# Shaping a minibinder against an OsmC family protein

The target, an OsmC family protein: MQSLPHVYKASASGGPDGPMPLDSPGLATLDTDAPAEFGGSGDYWSPETLLVGAVANCFILTFRALSRHAKLEWTSLAVAVEGTLNKTDSGLRFTHFEIRVQGDESMGEAHHAVLENAKKHCLITNSLLAECSLRIEGR

The starting design, a 93-residue minibinder: GHYTIEELKDELAEVFADEPYALMVFLNILQEAMENPEISEDFREDIAFAILLARNIIEDFEEEYGGDDSEEVQHTREVLQSLLQHLEELQAQ

This is the structural model for those sequences.
């Protein structure tokens, strides 16, 4: 086990146009580009969708770990995240992430508490300024 | 308890270096407690959840290491017990 701090690495390269490879040691290369609204083709991950995807991934990983520690069983969780990019007094930034979740039929009140804690304690959203909300679907 | 909240946060970061999700729960609870003298109802629910986690973690730790008297294991035990004690003190407020 390595102690804190943990260091994560990524690198990108590219020219004046076209997709850009994004690399991290030991990982398959991702081709990325600007999102369509900022002049990209719309066919690639962008900085925006990578950030929103990181929120979704961190949320599921947090829920998984917390459920294990809480000794709660579950089978599936679907997570969809919307990140809102908007102007503010200090410039353009993400102002909100809405996390929408749909759990399996076994999920009850105890699982909902874990979902709320996963939202509050996800390390990616805690590293960001944007407000974060949770919406549990499947009523 | 044995550690101040600041000392406990440092010790928890070492003990839970490979368990960042649980660590985040405990660090956020302790930080919130340091910054806010009043405990809201929402925060009480967070504390209750953290206590559930801490008790389960201690139970699992003692199941695996209960007979181990090594200095490293005893230190971890002390940190985990201090965590639970602080959380219970917060709950009692």
């Amino acid at each position: 086990m390595q102690s804190l701090p943990h260091v994560y690495k990524a690198s990108a390269s590219g020219g004046p146009d076209g997709p850009m490879p994004l690399d991290s040691p030991g990982l398959a290369t991702l081709d990325t580009d600007a999102p369509a609204e900022f002049g990209g083709s719309g066919d690639y991950w962008s900085p925006e969708t990578l950030l929103v995807g990181a929120v979704a991934n961190c949320f599921i990983l947090t829920f998984r770990a917390l459920s294990r520690h809480a000794k709660l069983e579950w089978t599936s969780l679907a997570v969809a995240v919307e990140g809102t990019l908007n102007k503010t007094d200090s410039g353009l930034r993400f102002t909100h992430f809405e996390i929408r979740v749909q759990g399996d039929e076994s999920m009850g009140e105890a699982h909902h508490a874990v979902l709320e804690n996963a939202k509050k304690h996800c390390l990616i959203t805690n590293s960001l300024l944007a407000e974060c909300s949770l919406r549990i679907e499947g009523r | 308890g044995h550690y101040t909240i600041e000392e406990l946060k440092d010790e928890l970061a070492e003990v839970f270096a490979d368990e960042p999700y649980a660590l985040m729960v405990f660090l956020n609870i302790l930080q919130e407690a340091m910054e806010n003298p009043e405990i809201s109802e929402d925060f009480r629910e967070d504390i209750a959840f953290a206590i559930l986690l801490a008790r389960n973690i201690i139970e699992d730790f003692e199941e695996e290491y209960g007979g181990d008297d090594s200095e490293e294991v005893q230190h971890t035990r002390e940190v985990l017990q201090s965590l639970l004690q602080h959380l219970e003190e917060l709950q009692a407020q």

The site is mostly helical. One stretch of the target presents L61, T62, A65, L66, H69 and A70, followed by K71 in a loop. Another presents A113, V114, N117, K120, H121, L123 and N126. The binder lays its second and third helices across them, while the loop before helix 2 meets the target's N-terminal tail.

Every structure and every shift in binding described here comes from computation, with nothing measured. Each step mutates the running best and is compared with it, and mutations carry forward only when the step ranks better.

## The two-helix face

What does E19->F + F49->V do, changing the binder's loop and helix 3 together?

Prediction: The pair ranks far worse. In the starting design, E19 hydrogen-bonds to target H69, and F49 rests against target L66, V114 and N117. The mutant cannot be placed reliably on the target, so its contacts are unknown, and neither mutation can be blamed alone.

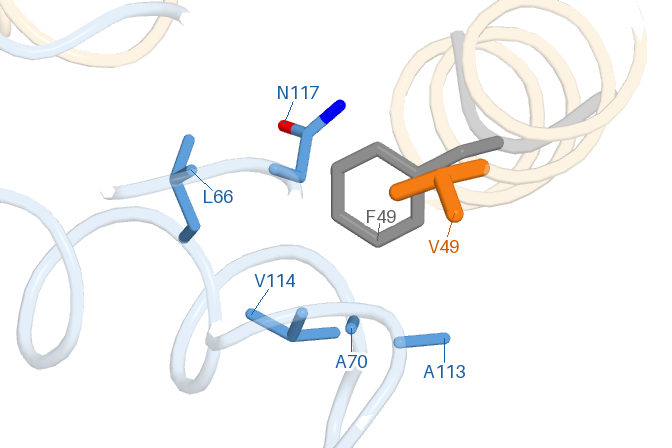
F49->V beside target L66, A70, A113, V114 and N117, with the old side chain gray, the new one orange and target residues blue. Only one of the repeated predictions is pictured each time, with dashes for its possible hydrogen bonds; some don't hold up in repeat predictions, and the text doesn't count them.

How does M24->N fare in helix 2?

Prediction: It comes out ahead and becomes the running best. Methionine lies against target H121, L123 and N126, whereas asparagine hydrogen-bonds to N126 and the backbone of H121. Binder N28 also gains a bond to target N126, and binder Y21 reaches target L123. A short amide seems to suit these polar partners better than a greasy chain.

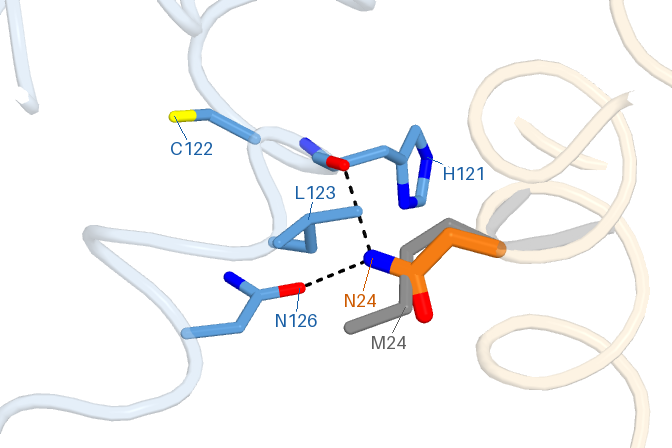
M24->N with target H121, C122, L123 and N126.

What about V25->F + I58->T, in helices 2 and 3?

Prediction: This step is expected to help, and both mutations carry forward. Phenylalanine keeps valine's contacts with target L66 and H121 and adds N117, although binder A17 lets go of the target's tail and binder Y21 leaves target A65. Position 58 makes no lasting contact with either side chain, so the ring is the likelier contributor, though this step cannot separate them.

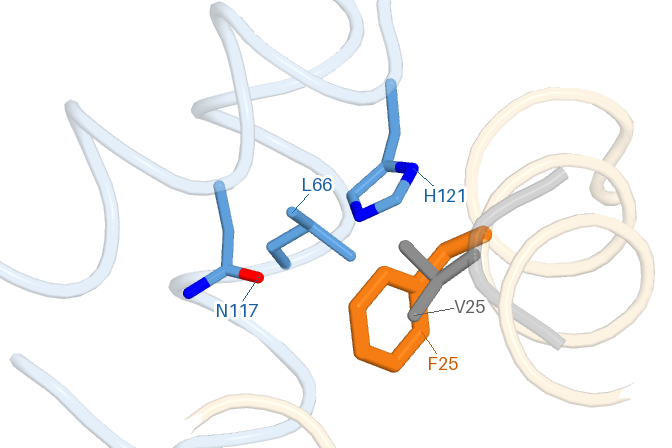
V25->F with target L66, N117 and H121.

## Polar contacts around the site

Does D46->S, in helix 3, make a difference?

Prediction: The ranking is about level, so D46 stays. Aspartate forms a salt bridge with target K120, while serine only grazes K120 and N117. That charge pair apparently adds little, as is common when water competes for both partners.

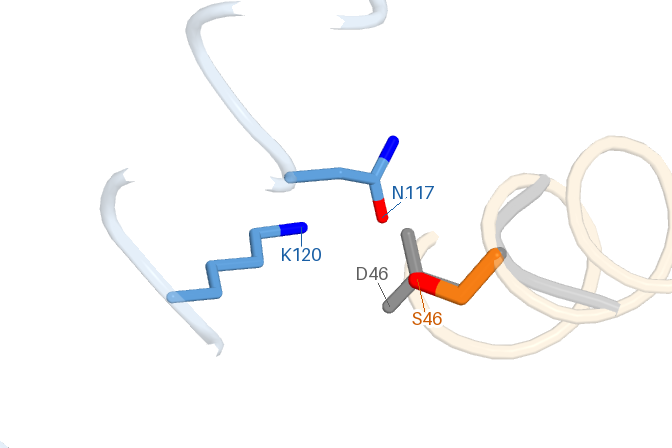
D46->S with target N117 and K120.

What comes of D18->E + L52->Y, in the loop and helix 3?

Prediction: Little changes, and neither is kept. Glutamate gives up aspartate's contact with target M1. Tyrosine settles against target A70, which leucine only brushes, and hydrogen-bonds to its backbone, while binder Y21 picks up target C58. The gains and the loss may cancel, or each may matter little.

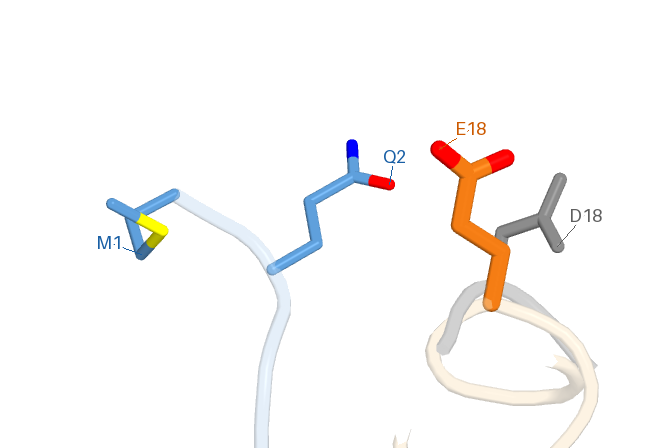
D18->E with target M1 and Q2.

How does N28->L + I57->L compare, with a new leucine on each interface helix?

Prediction: It comes out behind. Binder L28 still touches target H121 but cannot make asparagine's hydrogen bonds to H121 and N126. Position 57 meets target H69 either way. The lost bonds are the more plausible cost, and new contacts from binder A17 and F49 do not rescue the pair.

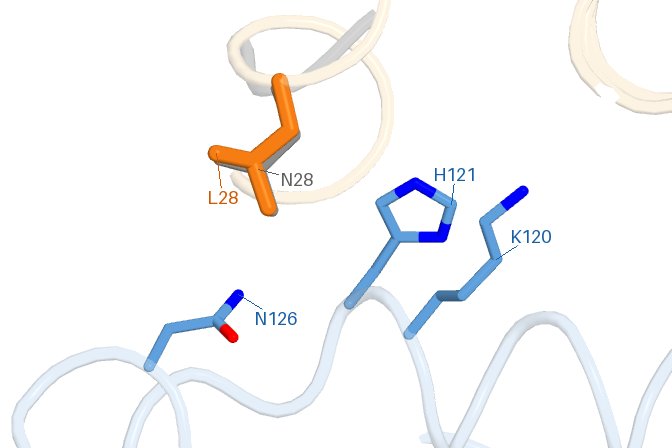
N28->L with target K120, H121 and N126.

## Helix 3 beside target H69 and K71

What happens with N56->V?

Prediction: It is expected to hurt badly. Both side chains lean on target K71, but only asparagine hydrogen-bonds to the backbone of target H69. Backbone carbonyls near the end of a helix often lack partners, so the amide may fill a need that valine cannot.

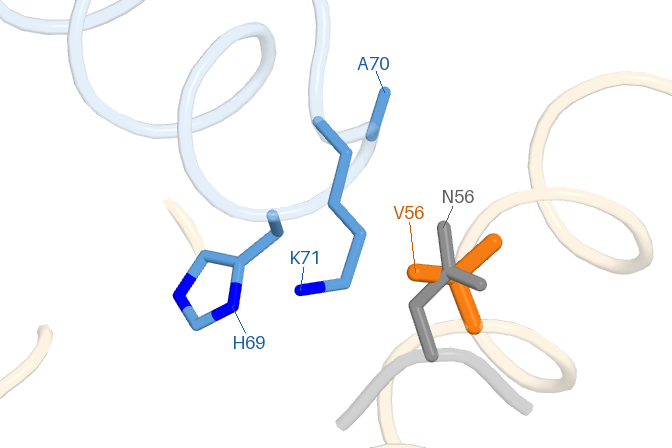
N56->V with target H69, A70 and K71.

And L23->E + N56->E, which puts a glutamate on each interface helix?

Prediction: The design falls far behind. Binder E56 gains a salt bridge to target K71 but lacks the bond to the H69 backbone, and binder N28 loses its bond to target N126. Position 23 only skims target L4 before and after. L23->E may share the blame, but charged glutamate, like valine, has no side-chain hydrogen to donate to a carbonyl.

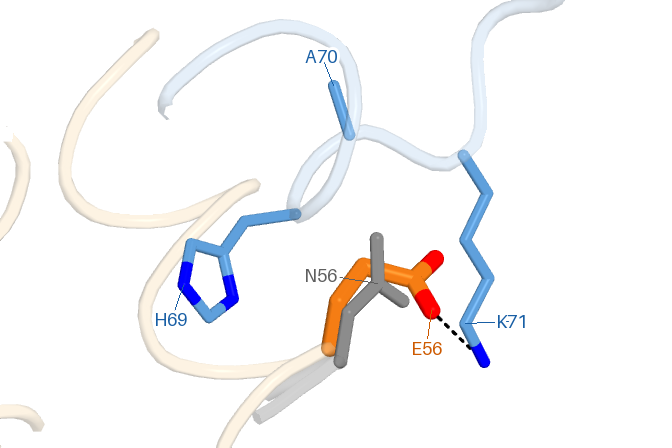
N56->E with target H69, A70 and K71.

One turn along helix 3, what does D60->Q do?

Prediction: It ranks worse. Aspartate pairs with target K71, while neutral glutamine finds no stable partner. Binder E59 takes over the salt bridge, yet the design still trails, suggesting that the placement of the charge matters.

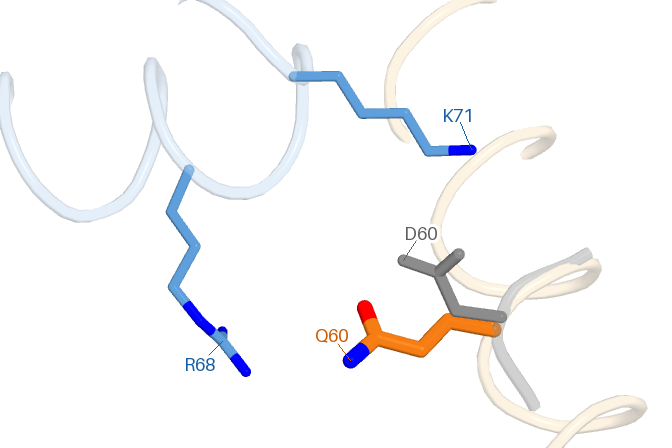
D60->Q with target R68 and K71.

## The patch around target L66

How does F25->M play out in helix 2?

Prediction: It roughly ties, and F25 remains. Methionine holds on to target L66 and H121 but misses N117, while binder A17 returns to the target's tail. A long, flexible hydrophobic chain appears able to stand in for the ring.

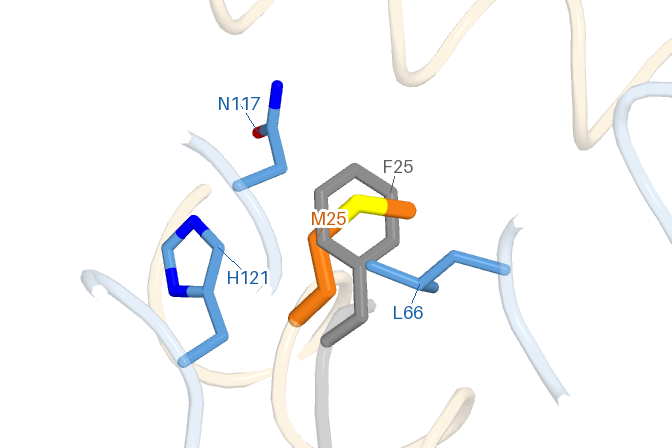
F25->M with target L66, N117 and H121.

What about F25->I at the same spot?

Prediction: This mutation is expected to hurt. Isoleucine also keeps target L66 and H121 and misses N117, so those contacts do not explain its difference from methionine. Binder Y21, however, trades target L123 for A65. Isoleucine branches next to the backbone, like the original valine, and that shape may fit less well here.

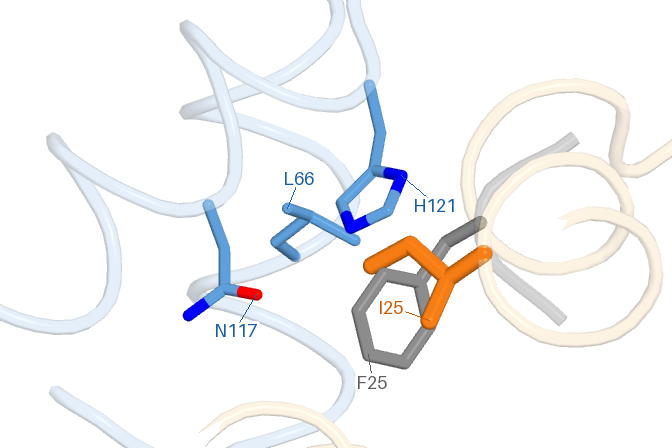
F25->I with target L66, N117 and H121.

Where does A22->V + F49->I land, with a mutation in each interface helix?

Prediction: It ranks better and becomes the running best. Binder V22 sits against target A65, which alanine hardly reaches. Binder I49 exchanges the ring's contacts with target L66, V114 and N117 for A113. Nearby, binder L53 reaches target L66, binder L52 meets target A70, and binder D46 hydrogen-bonds to target N117. The helices may be seating more snugly, but the credit belongs to the pair.

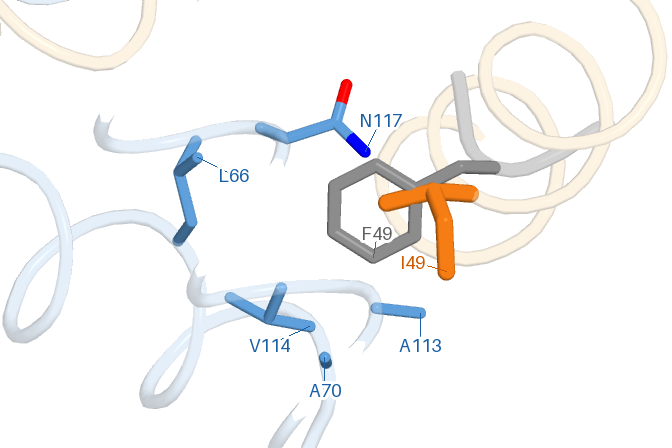
F49->I with target L66, A70, A113, V114 and N117.

Does L53->I matter in helix 3?

Prediction: The result is about even, so L53 stays. Both isomers contact target L66, H69 and A70, which suggests that this spot accepts either branching pattern.

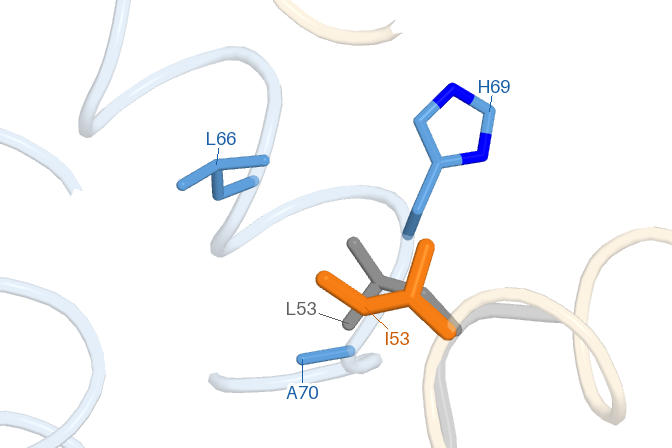
L53->I with target L66, H69 and A70.

## The binder's loop and the early turns of helix 3

What is the effect of E19->W in the loop?

Prediction: It comes out behind. Tryptophan lies against target H69 in place of glutamate's hydrogen bond, and binder V22 loses target A65. Binder A17 and D18 gain hydrogen bonds to the target's tail, but these seem not to make up for the losses.

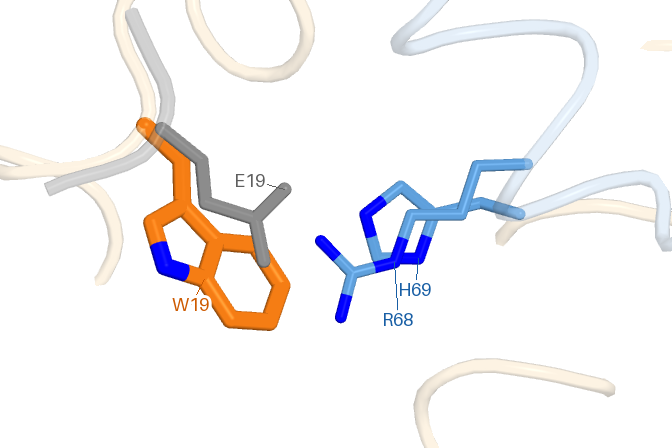
E19->W with target R68 and H69.

How does D18->G + I49->L fare, in the loop and helix 3?

Prediction: The ranking hardly moves, and neither carries forward. Glycine all but loses aspartate's contact with target M1, while leucine meets target V114 and N117 instead of A113. Binder V22 also reaches target H69. Unless the mutations offset each other, position 49 seems to have more than one workable fit.

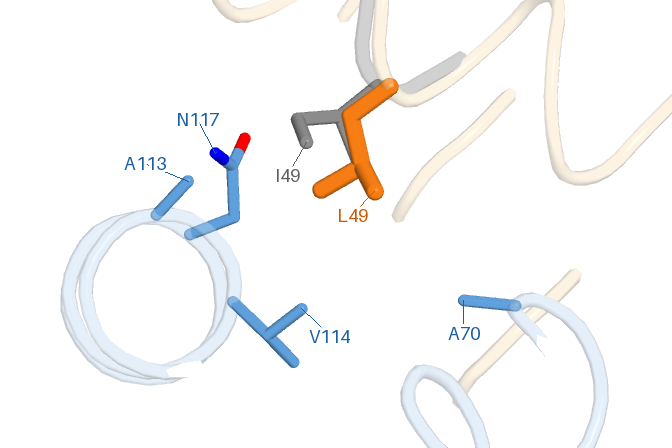
I49->L with target A70, A113, V114 and N117.

What does D46->W do in helix 3?

Prediction: It ranks far worse. Tryptophan presses against target N117 and K120, replacing aspartate's hydrogen bond and salt bridge. Since serine gives up that bridge at no clear cost in an earlier design, the likelier problem is a bulky ring crowding polar neighbors, perhaps compounded by the lost hydrogen bond.

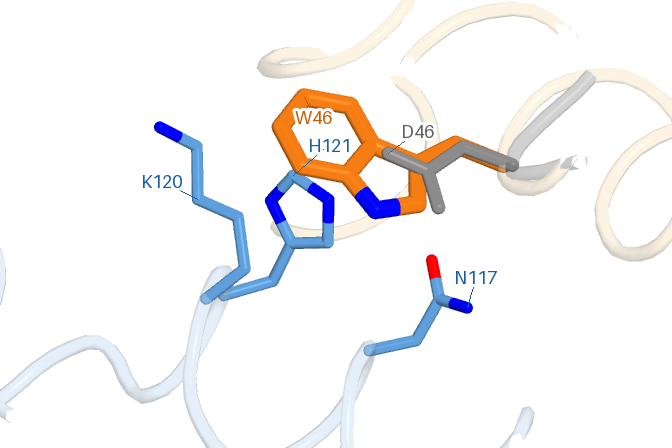
D46->W with target N117, K120 and H121.

## The whole interface

The overall best carries A22->V + M24->N + V25->F + F49->I + I58->T. It comes out far ahead of the starting design in the prediction, and its interface is modelled with confidence.

Its sequence: GHYTIEELKDELAEVFADEPYVLNFFLNILQEAMENPEISEDFREDIAIAILLARNITEDFEEEYGGDDSEEVQHTREVLQSLLQHLEELQAQ

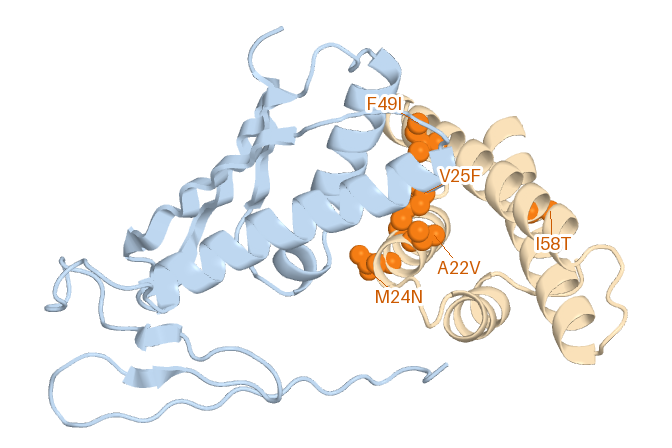
The final complex, with the target pale blue, the binder pale orange and side chains that differ from the start shown as orange spheres.

Against this target, the predictions favor a hydrophobic center bordered by compact polar side chains. In the center, binder position 25 does best with phenylalanine or methionine against target L66 and H121. Valine at 22 and isoleucine at 49 are favored as a pair, and either leucine or isoleucine serves at 53. Binder Y21 also covers target L61, T62 and L123, though no step tests it.

Around that center, the predictions favor asparagines at binder positions 24 and 56, which bond to the target backbone at H121 and H69 respectively. They also favor binder D60 opposite target K71, binder E19 beside target H69, and probably binder N28 beside target H121.

The changes to avoid are those expected to weaken binding: removing the amide at binder position 56, neutralizing 60, placing isoleucine at 25, or putting tryptophan at 19 or 46.